Scientist: The target is the Bacillus swarming motility protein SwrAA: MGKKSSTIRKKIFEQLFQEMKKRDNSLHLSNVRVYKGVQFFCIYLANYTEIKHIDEICKIVIEDFFQYLLNNQKQNGMSLSDMKKTISAIQEITNVSSCEHLFDFSLSNLSLWAKLK

The starting antibody Fv is: VH: QVQLQQPGAELVKPGASVKLSCKASGYTSTGYRMNWVKQRPGQGLEWIGNVFPSYGDANYNEKFKNKATLTVDTSSSTAYMQLSSLTSDDSAFYYCVRSWYLLLQYWGQGTLVTVSA VL: EIVMTQAAPSVPVTPGESVSISCRSSKSLRSPGGNLRLNWFLQRPGQSPQLLIYRASNRFSGVPDRFSGSGSETAFTLRTSRVEAEDVGVYYCMQDLDYPLTFGSGTKLELK

Computed backbone of the complex, before any changes:
């Protein structure tokens, strides 16, 4: 990804996170851990992607973020439960799940569960 | 389900401009960019740029920034590419391609532009 | 700009054979999340390109399971087993890590 100045990254983060809060109709962000997880998502987008608008967030972007969380779990301090709740909240807030389900968190999805350990 | 309609051909004179259209249908989700790709007959693919419909912001390959102008008319679900100051080097197929983020998913059939005196 | 190189311009095959097509990038295609931002397209004669493989190894919807992709940081392989007539065409790799999006020069799969 191209490098952006810290001022530009902060502006993108603030824009994205404010829009996430506006679209949180089911009040996912009332949960403190989900709130922090969604902040991490907006920071991730601002730092590592070319995304500037919430409507650009789609299935593949959320898949990339989940893999980022898994690969950086010790640094981010998130439990697997918090990751699942965060990803589910992101999918609902961005309306991705209405057309293209990304993650099956069912116990029968062995490949997903193998990645989480 | 996603269909991208392009005119089959355009015949134009050197030095003129042409405005290529790409009408999208069958699309109900958000978060896509419309991309344009050039292919000279029997040759490879070159990415020209993209535009985000809701905000109209565009990204250009430096090679094409003085050749192509990308716009969207959201009321008609039609993306446009204007090619200016045409020369024989501009004779090619031009594809519109819908992407989620940067992933090029669905391609139009292409418009063959022929620049001929 | 990330340069994508497909060294073989064509690969002749006999129907039913397995074949591999190679692609290299001028820099790592690994994203911060660890996925490889490498995609494969097939352009059949007279048609527009179609997506086969994304993120180096994931088949796109409707793509037969005889197609598979693999790779590491800068070296990638598309494999198709038991080649069929519908597999004839030009295969392009493309990176979607950074702008500008860039394609390899293509590898034409030809039946003998």
């Amino acid at each position: 990804m191209g490098k952006k100045s810290s001022t530009i990254r902060k502006k993108i983060f603030e824009q994205l996170f404010q829009e996430m809060k506006k679209r949180d109709n089911s009040l996912h962000l009332s949960n403190v851990r989900v709130y922090k997880g969604v902040q991490f998502f907006c920071i991730y987008l601002a730092n590592y992607t070319e995304i500037k608008h919430i409507d650009e967030i789609c299935k593949i972007v959320i898949e990339d973020f989940f893999q980022y969380l898994l690969n950086n779990q010790k640094q981010n301090g998130m439990s697997l439960s918090d990751m699942k709740k965060t990803i589910s909240a992101i999918q609902e807030i961005t309306n991705v799940s209405s057309c293209e389900h990304l993650f099956d968190f069912s116990l029968s999805n062995l490949s997903l569960w193998a990645k989480l350990k | 389900q996603v269909q991208l309609q392009q005119p089959g051909a355009e015949l134009v004179k050197p030095g003129a401009s042409v405005k290529l259209s790409c009408k999208a249908s069958g699309y109900t989700s958000t978060g896509y960019r419309m991309n344009w790709v050039k292919q000279r007959p029997g040759q490879g693919l070159e990415w020209i740029g993209n535009v985000f419909p809701s905000y109209g912001d565009a990204n250009y390959n430096e090679k094409f920034k003085n050749k192509a102008t990308l716009t969207v008319d959201t009321s008609s679900s039609t993306a446009y590419m204007q090619l200016s100051s045409l020369t024989s080097d501009d004779s090619a197929f031009y594809y519109c391609v819908r992407s989620w983020y940067l992933l090029l998913q669905y391609w139009g059939q292409g418009t063959l532009v022929t620049v001929s005196a | 700009e990330i340069v994508m190189t497909q060294a073989a311009p064509s690969v002749p095959v006999t129907p039913g054979e397995s074949v591999s097509i190679s692609c290299r990038s001028s820099k790592s295609l690994r994203s911060p999340g660890g996925n490889l931002r490498l995609n494969w397209f097939l352009q059949r004669p007279g048609q527009s390109p179609q997506l086969l493989i994304y993120r180096a190894s994931n088949r796109f919807s409707g793509v037969p399971d005889r197609f598979s992709g693999s790779g590491s940081e800068t070296a990638f392989t598309l494999r198709t087993s038991r080649v069929e007539a519908e597999d004839v065409g030009v295969y392009y790799c493309m990176q979607d890590l950074d702008y500008p999006l860039t394609f390899g020069s293509g590898t034409k799969l030809e039946l003998k």

Where does it sit?

Colleague: Every structure and binding outcome here is computed, not measured, and numbering is sequential along each chain. The heavy chain covers target Thr49 to Val61, including acidic Glu50, Asp55 and Glu56. The light chain gathers around target Asp64 and reaches Tyr48 and Tyr68.

Scientist: Would heavy-chain R33K+S54K+Y101D bind any differently from the start?

Colleague: Yes, more weakly, by prediction. Heavy-chain Lys33 keeps the salt bridge to target Glu56, and Lys54 gains one to target Asp55, though near positive Arg23. Heavy-chain Tyr101 lay against target Thr49, Glu50, Ile51 and Val61 and hydrogen-bonded to the Glu50 backbone. Aspartate retains only Val61 and approaches negative Asp64. That may be the cost, but the mutations came together and the pose shifts.

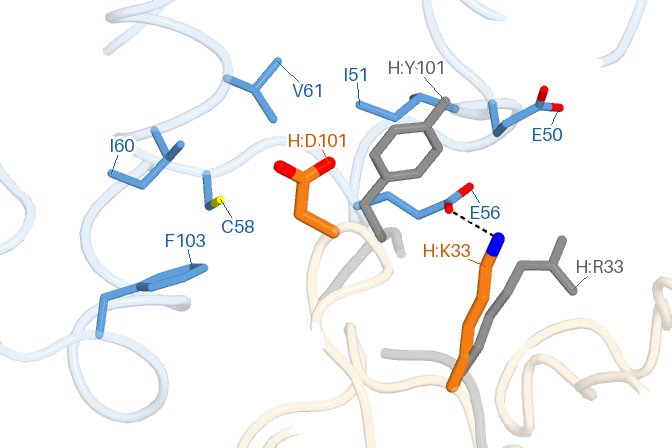
Heavy-chain Y101D and R33K, old side chains gray and new orange, with target residues including Glu50, Glu56 and Val61 in blue. These views use one predicted model apiece and draw its polar contacts as dashes; the text counts only contacts that most of the models share.

Scientist: Give me a call on light-chain L97F: keep, cut, or indifferent?

Colleague: Indifferent; predicted binding is flat. Leucine and phenylalanine both merely graze target Met1, so the ring apparently has little to grip. The start remains the running best.

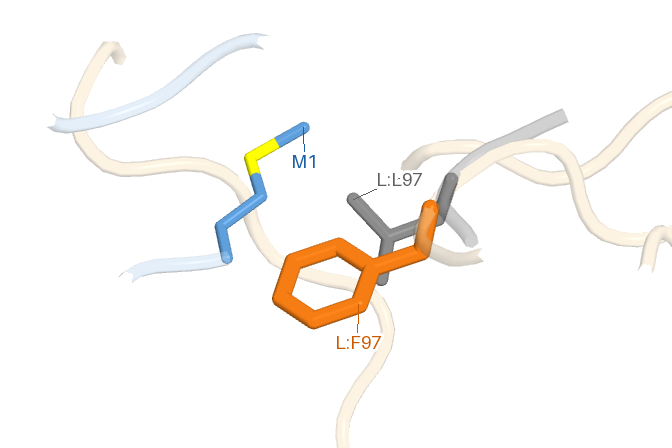
Light-chain L97F beside target Met1.

Scientist: Does binding get worse or better with light-chain N35S+R55D?

Colleague: Far better, the predictions say, and both mutations carry forward. Serine keeps asparagine's hydrogen bond to target Asp64. Light-chain Arg55 touched target Ile60 and paired with Asp64, whereas aspartate makes no lasting contact. The pose shifts, bringing heavy-chain Asp57 against target His53, heavy-chain Asn59 into a hydrogen bond with target Lys52, and heavy-chain Tyr101 onto target Ile60. The new seating may outweigh the lost salt bridge.

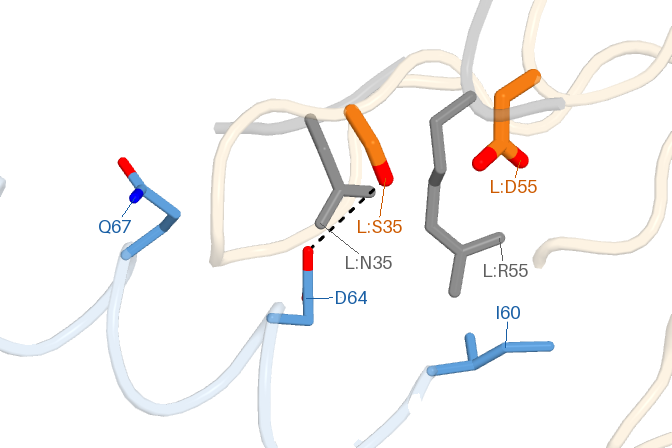
Light-chain N35S and R55D with target Ile60, Asp64 and Gln67.

Scientist: True or false: light-chain P32E+G33R+S35R weakens the binder.

Colleague: True, it is predicted to be far weaker. In the running best, light-chain Pro32 nestles against target Tyr44, Tyr48 and Tyr68. The light-chain Gly33 backbone hydrogen-bonds to target Asp64 and Asn71, and the serine also bonds to Asp64. Long, charged replacements may not fit there, but the variant has no reliable pose to inspect.

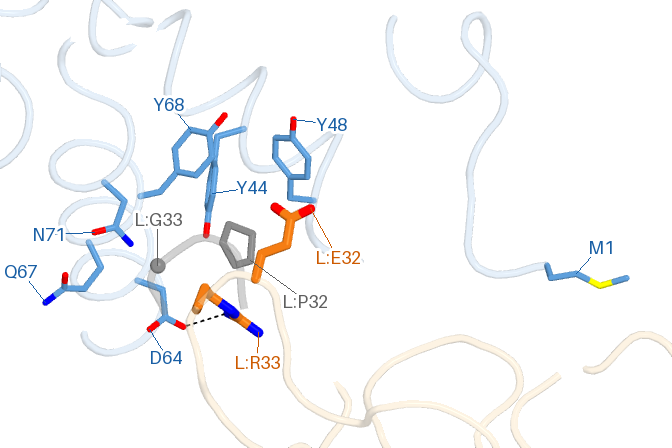
Light-chain G33R and P32E with target Tyr44, Tyr48, Asp64, Tyr68 and Asn71.

Scientist: I need a binder at least as good as the running best. Does heavy-chain F52K+D57R + light-chain G33N clear that bar?

Colleague: No, its predicted binding falls far short. It gives up the heavy-chain Phe52 ring on target His53, Asp55 and Glu56, the heavy-chain Asp57 hydrogen bond to target His53, and the light-chain glycine. Its placement is too uncertain to say which loss matters.

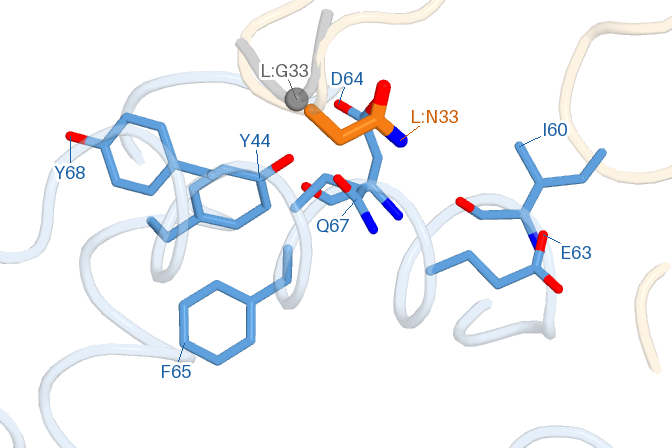
Light-chain G33N, laid onto the earlier design's pose, near target Asp64, Gln67 and Tyr68.

Scientist: Is light-chain G33Q+Y99K stronger or weaker than the running best?

Colleague: Much weaker as modelled, with no trustworthy pose. Light-chain Tyr99 had rested on target Glu50. Lysine might seem a natural partner for that acid, but it arrives with the loss of glycine, whose small size and flexibility may let the loop approach target Asp64.

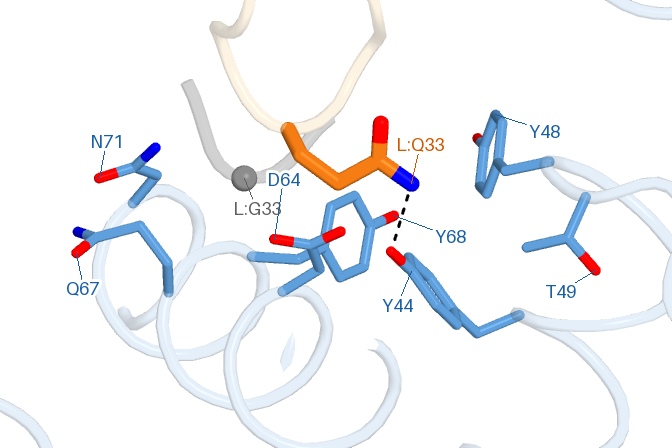
Light-chain G33Q with target Asp64, Tyr68 and Asn71.

Scientist: Would heavy-chain F52W change binding?

Colleague: Yes, it is expected to bind far more weakly. Tryptophan still meets target Asp55 and Glu56 but loses His53. Heavy-chain Asp57 ends up near the like-charged target Glu56, and heavy-chain Tyr101 stops packing against target Glu50. This lone mutation suggests the larger ring disturbs its neighbours.

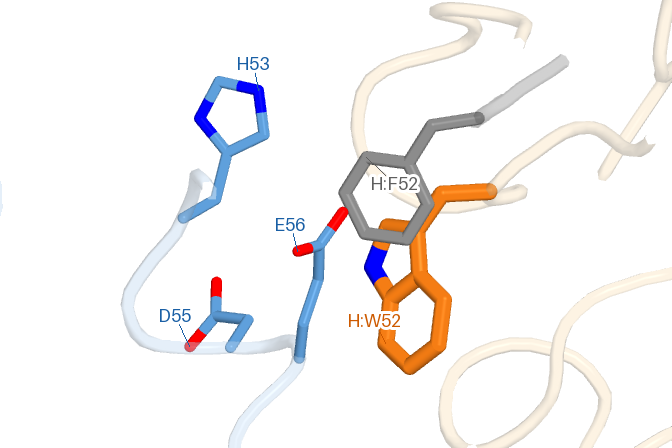
Heavy-chain F52W with target His53, Asp55 and Glu56.

Scientist: Keep, cut, or indifferent on heavy-chain R33E+Y101V?

Colleague: Cut; computed binding worsens sharply, and no dependable pose emerges. Glutamate would probably repel target Glu56, which arginine paired with. Valine lacks both tyrosine's reach and a hydroxyl to offer the target Glu50 backbone. Either could be responsible.

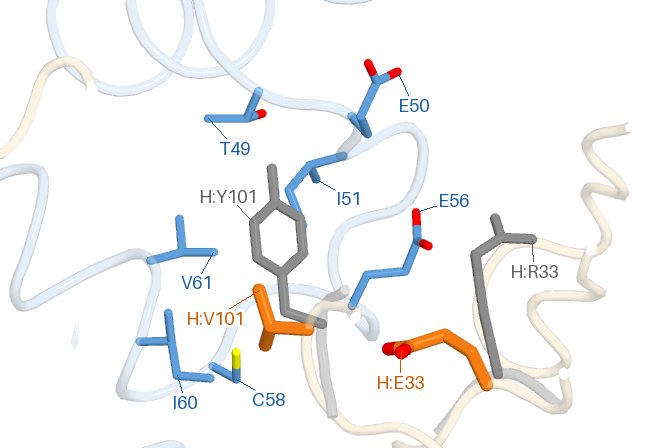
Heavy-chain Y101V and R33E, laid onto the earlier design's pose, with target Glu50, Ile51, Glu56 and Val61.

Scientist: Can you tell me whether heavy-chain D57A + light-chain S35R binds worse or better?

Colleague: Worse, according to the predictions. Light-chain Arg35 swaps serine's hydrogen bond for a salt bridge to target Asp64 and touches Ile60, but light-chain Gly33 loses its bond to that aspartate. Heavy-chain Ala57 and Phe52 both let go of target His53. The new bridge apparently cannot repay those losses.

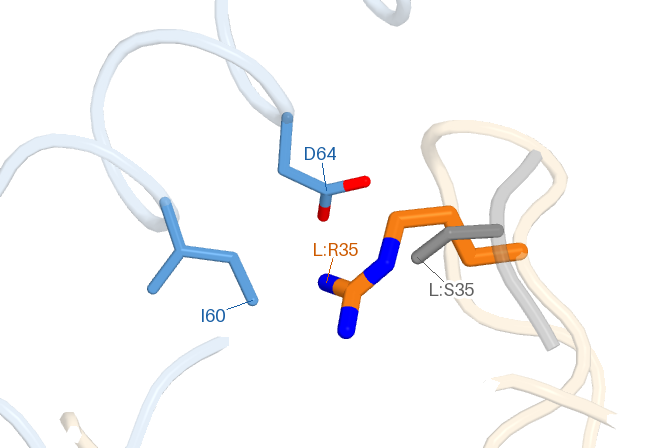
Light-chain S35R with target Ile60 and Asp64.

Scientist: True or false: heavy-chain Y101F + light-chain G33P makes a weaker binder.

Colleague: True, far weaker in the modelling, and it cannot be placed with confidence. Each mutation removes a hydrogen-bond donor: phenylalanine has no hydroxyl for target Glu50, and proline has no backbone NH for target Asp64. Proline could also distort the loop, and these possible costs can't be separated.

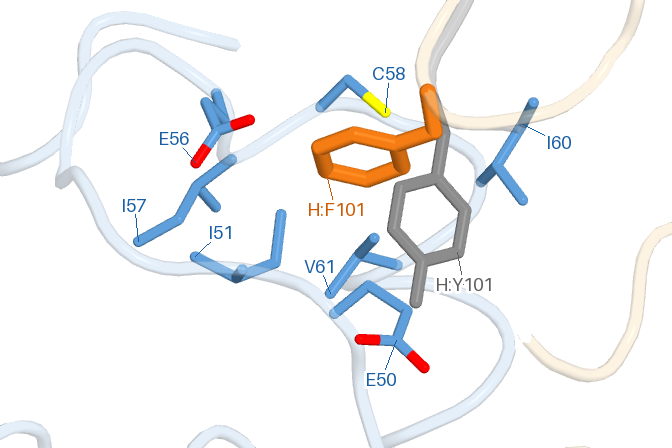
Heavy-chain Y101F, laid onto the earlier design's pose, among target Glu50, Ile51, Ile60 and Val61.

Scientist: Does light-chain S31T at least match the running best?

Colleague: Yes, it is predicted to surpass it, and it carries forward. Threonine preserves serine's hydrogen bond to target Asp64 and also packs against that residue. Its extra methyl group probably makes a snugger fit while the hydroxyl keeps its job.

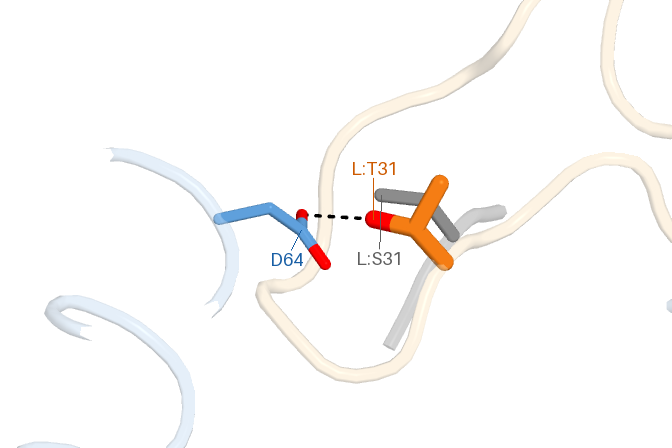
Light-chain S31T beside target Asp64.

Scientist: Is heavy-chain Y101V + light-chain L97E+Y99D a stronger or weaker binder?

Colleague: Far weaker, as computed. Valine retains target Glu50 and Ile51 but loses tyrosine's hydrogen bond and its reach to Cys58, Ile60 and Val61. Light-chain Glu97, like leucine, only brushes the target. Light-chain Asp99 replaces packing and a backbone hydrogen bond at target Glu50 with a like charge. The pose shifts, and light-chain Thr31 leaves target Asp64. Lost packing and repulsion plausibly both contribute.

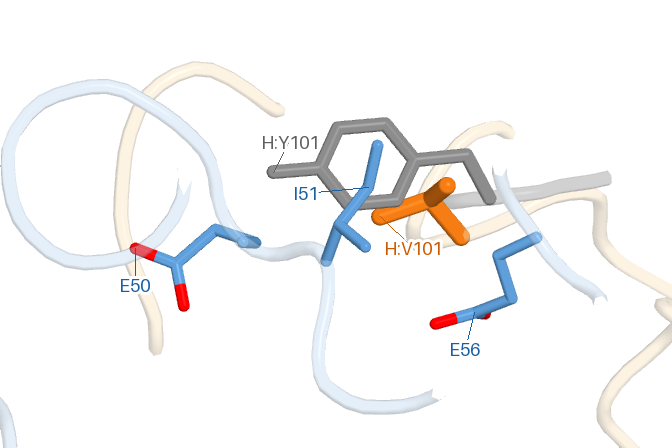
Heavy-chain Y101V, with the old binder laid onto the new pose, near target Glu50, Ile51 and Glu56.

Scientist: Would heavy-chain G31M+F52K bind any differently from the running best?

Colleague: Yes, far more weakly, by prediction. Methionine reaches target Ser98, where glycine had no stable contact. Lysine trades phenylalanine's packing on target Asp55 for a salt bridge and still touches Glu56. At target Asp64, light-chain Thr31 loses its packing while Ser35 regains a hydrogen bond. These contacts don't explain so large a drop, though losing the ring may matter.

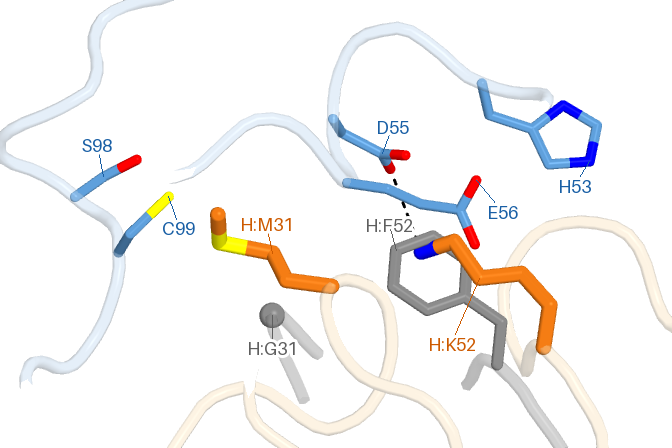
Heavy-chain F52K and G31M with target His53, Asp55, Glu56 and Ser98.

Scientist: Your call on heavy-chain F52H+Y55H + light-chain N58R: keep, cut, or indifferent?

Colleague: Keep; predicted binding improves. Heavy-chain His52 lies against target His53 and Glu56 and hydrogen-bonds to Asp55, which phenylalanine only touched. Heavy-chain His55 stays on target His53 but gives up tyrosine's contacts with Asp55. Light-chain position 58 has no steady partner before or after. As the pose shifts, heavy-chain Thr30 bonds to target Asp55, heavy-chain Tyr101 regains target Thr49, and light-chain Tyr99 loses its backbone bond. A compact polar ring may suit this acidic patch, though no mutation is isolated.

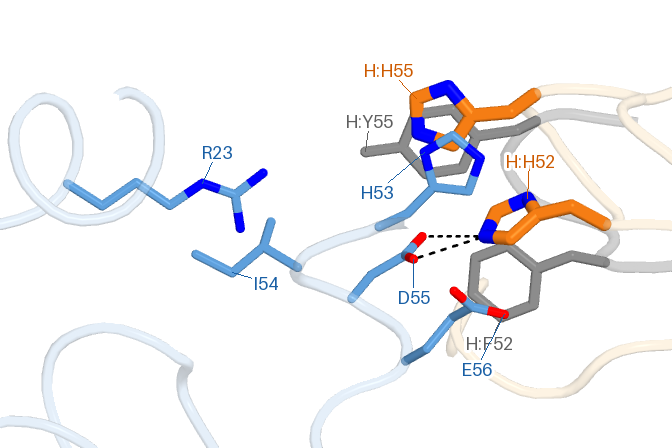
Heavy-chain F52H and Y55H with target His53, Asp55 and Glu56.

Scientist: Which design is best overall?

Colleague: The one carrying heavy-chain F52H+Y55H and light-chain S31T+N35S+R55D+N58R, predicted to bind far better than the start, with a confidently modelled interface: VH: QVQLQQPGAELVKPGASVKLSCKASGYTSTGYRMNWVKQRPGQGLEWIGNVHPSHGDANYNEKFKNKATLTVDTSSSTAYMQLSSLTSDDSAFYYCVRSWYLLLQYWGQGTLVTVSA VL: EIVMTQAAPSVPVTPGESVSISCRSSKSLRTPGGSLRLNWFLQRPGQSPQLLIYDASRRFSGVPDRFSGSGSETAFTLRTSRVEAEDVGVYYCMQDLDYPLTFGSGTKLELK

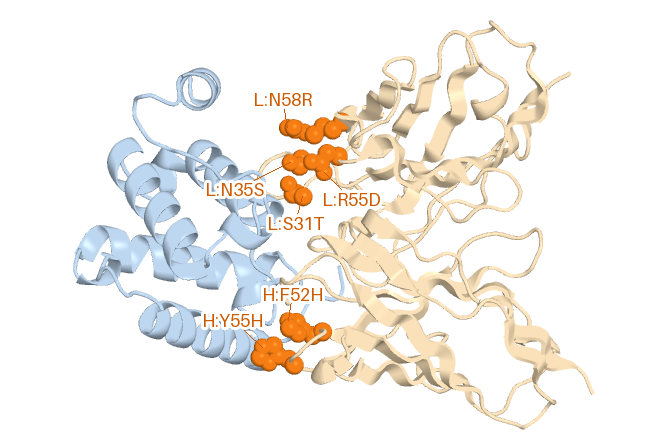
The final complex, target pale blue and binder pale orange, with side chains that differ from the start as orange spheres.

Scientist: So what does this target want from a binder?

Colleague: On the heavy chain, the predictions favor Tyr101, with its ring against target Ile51, Ile60 and Val61 and a hydrogen bond to the Glu50 backbone. They also favor Arg33 opposite target Glu56, Asp57 on target His53, and a modest ring, histidine or phenylalanine, at position 52.

On the light chain, they favor Pro32 against the target's tyrosines, Tyr99 on target Glu50, and small hydrogen-bonding residues around target Asp64: Thr31, Gly33 and Ser35. A salt bridge from light-chain position 55 appears dispensable.

They disfavor tryptophan at heavy-chain 52. With less certainty, since those mutations came in groups, they also disfavor lysine there, replacing heavy-chain Tyr101 or light-chain Gly33, arginine at light-chain 35, and acids facing the target's acids. Acidic as this site is, close fit and hydrogen bonds seem to serve it better than added salt bridges.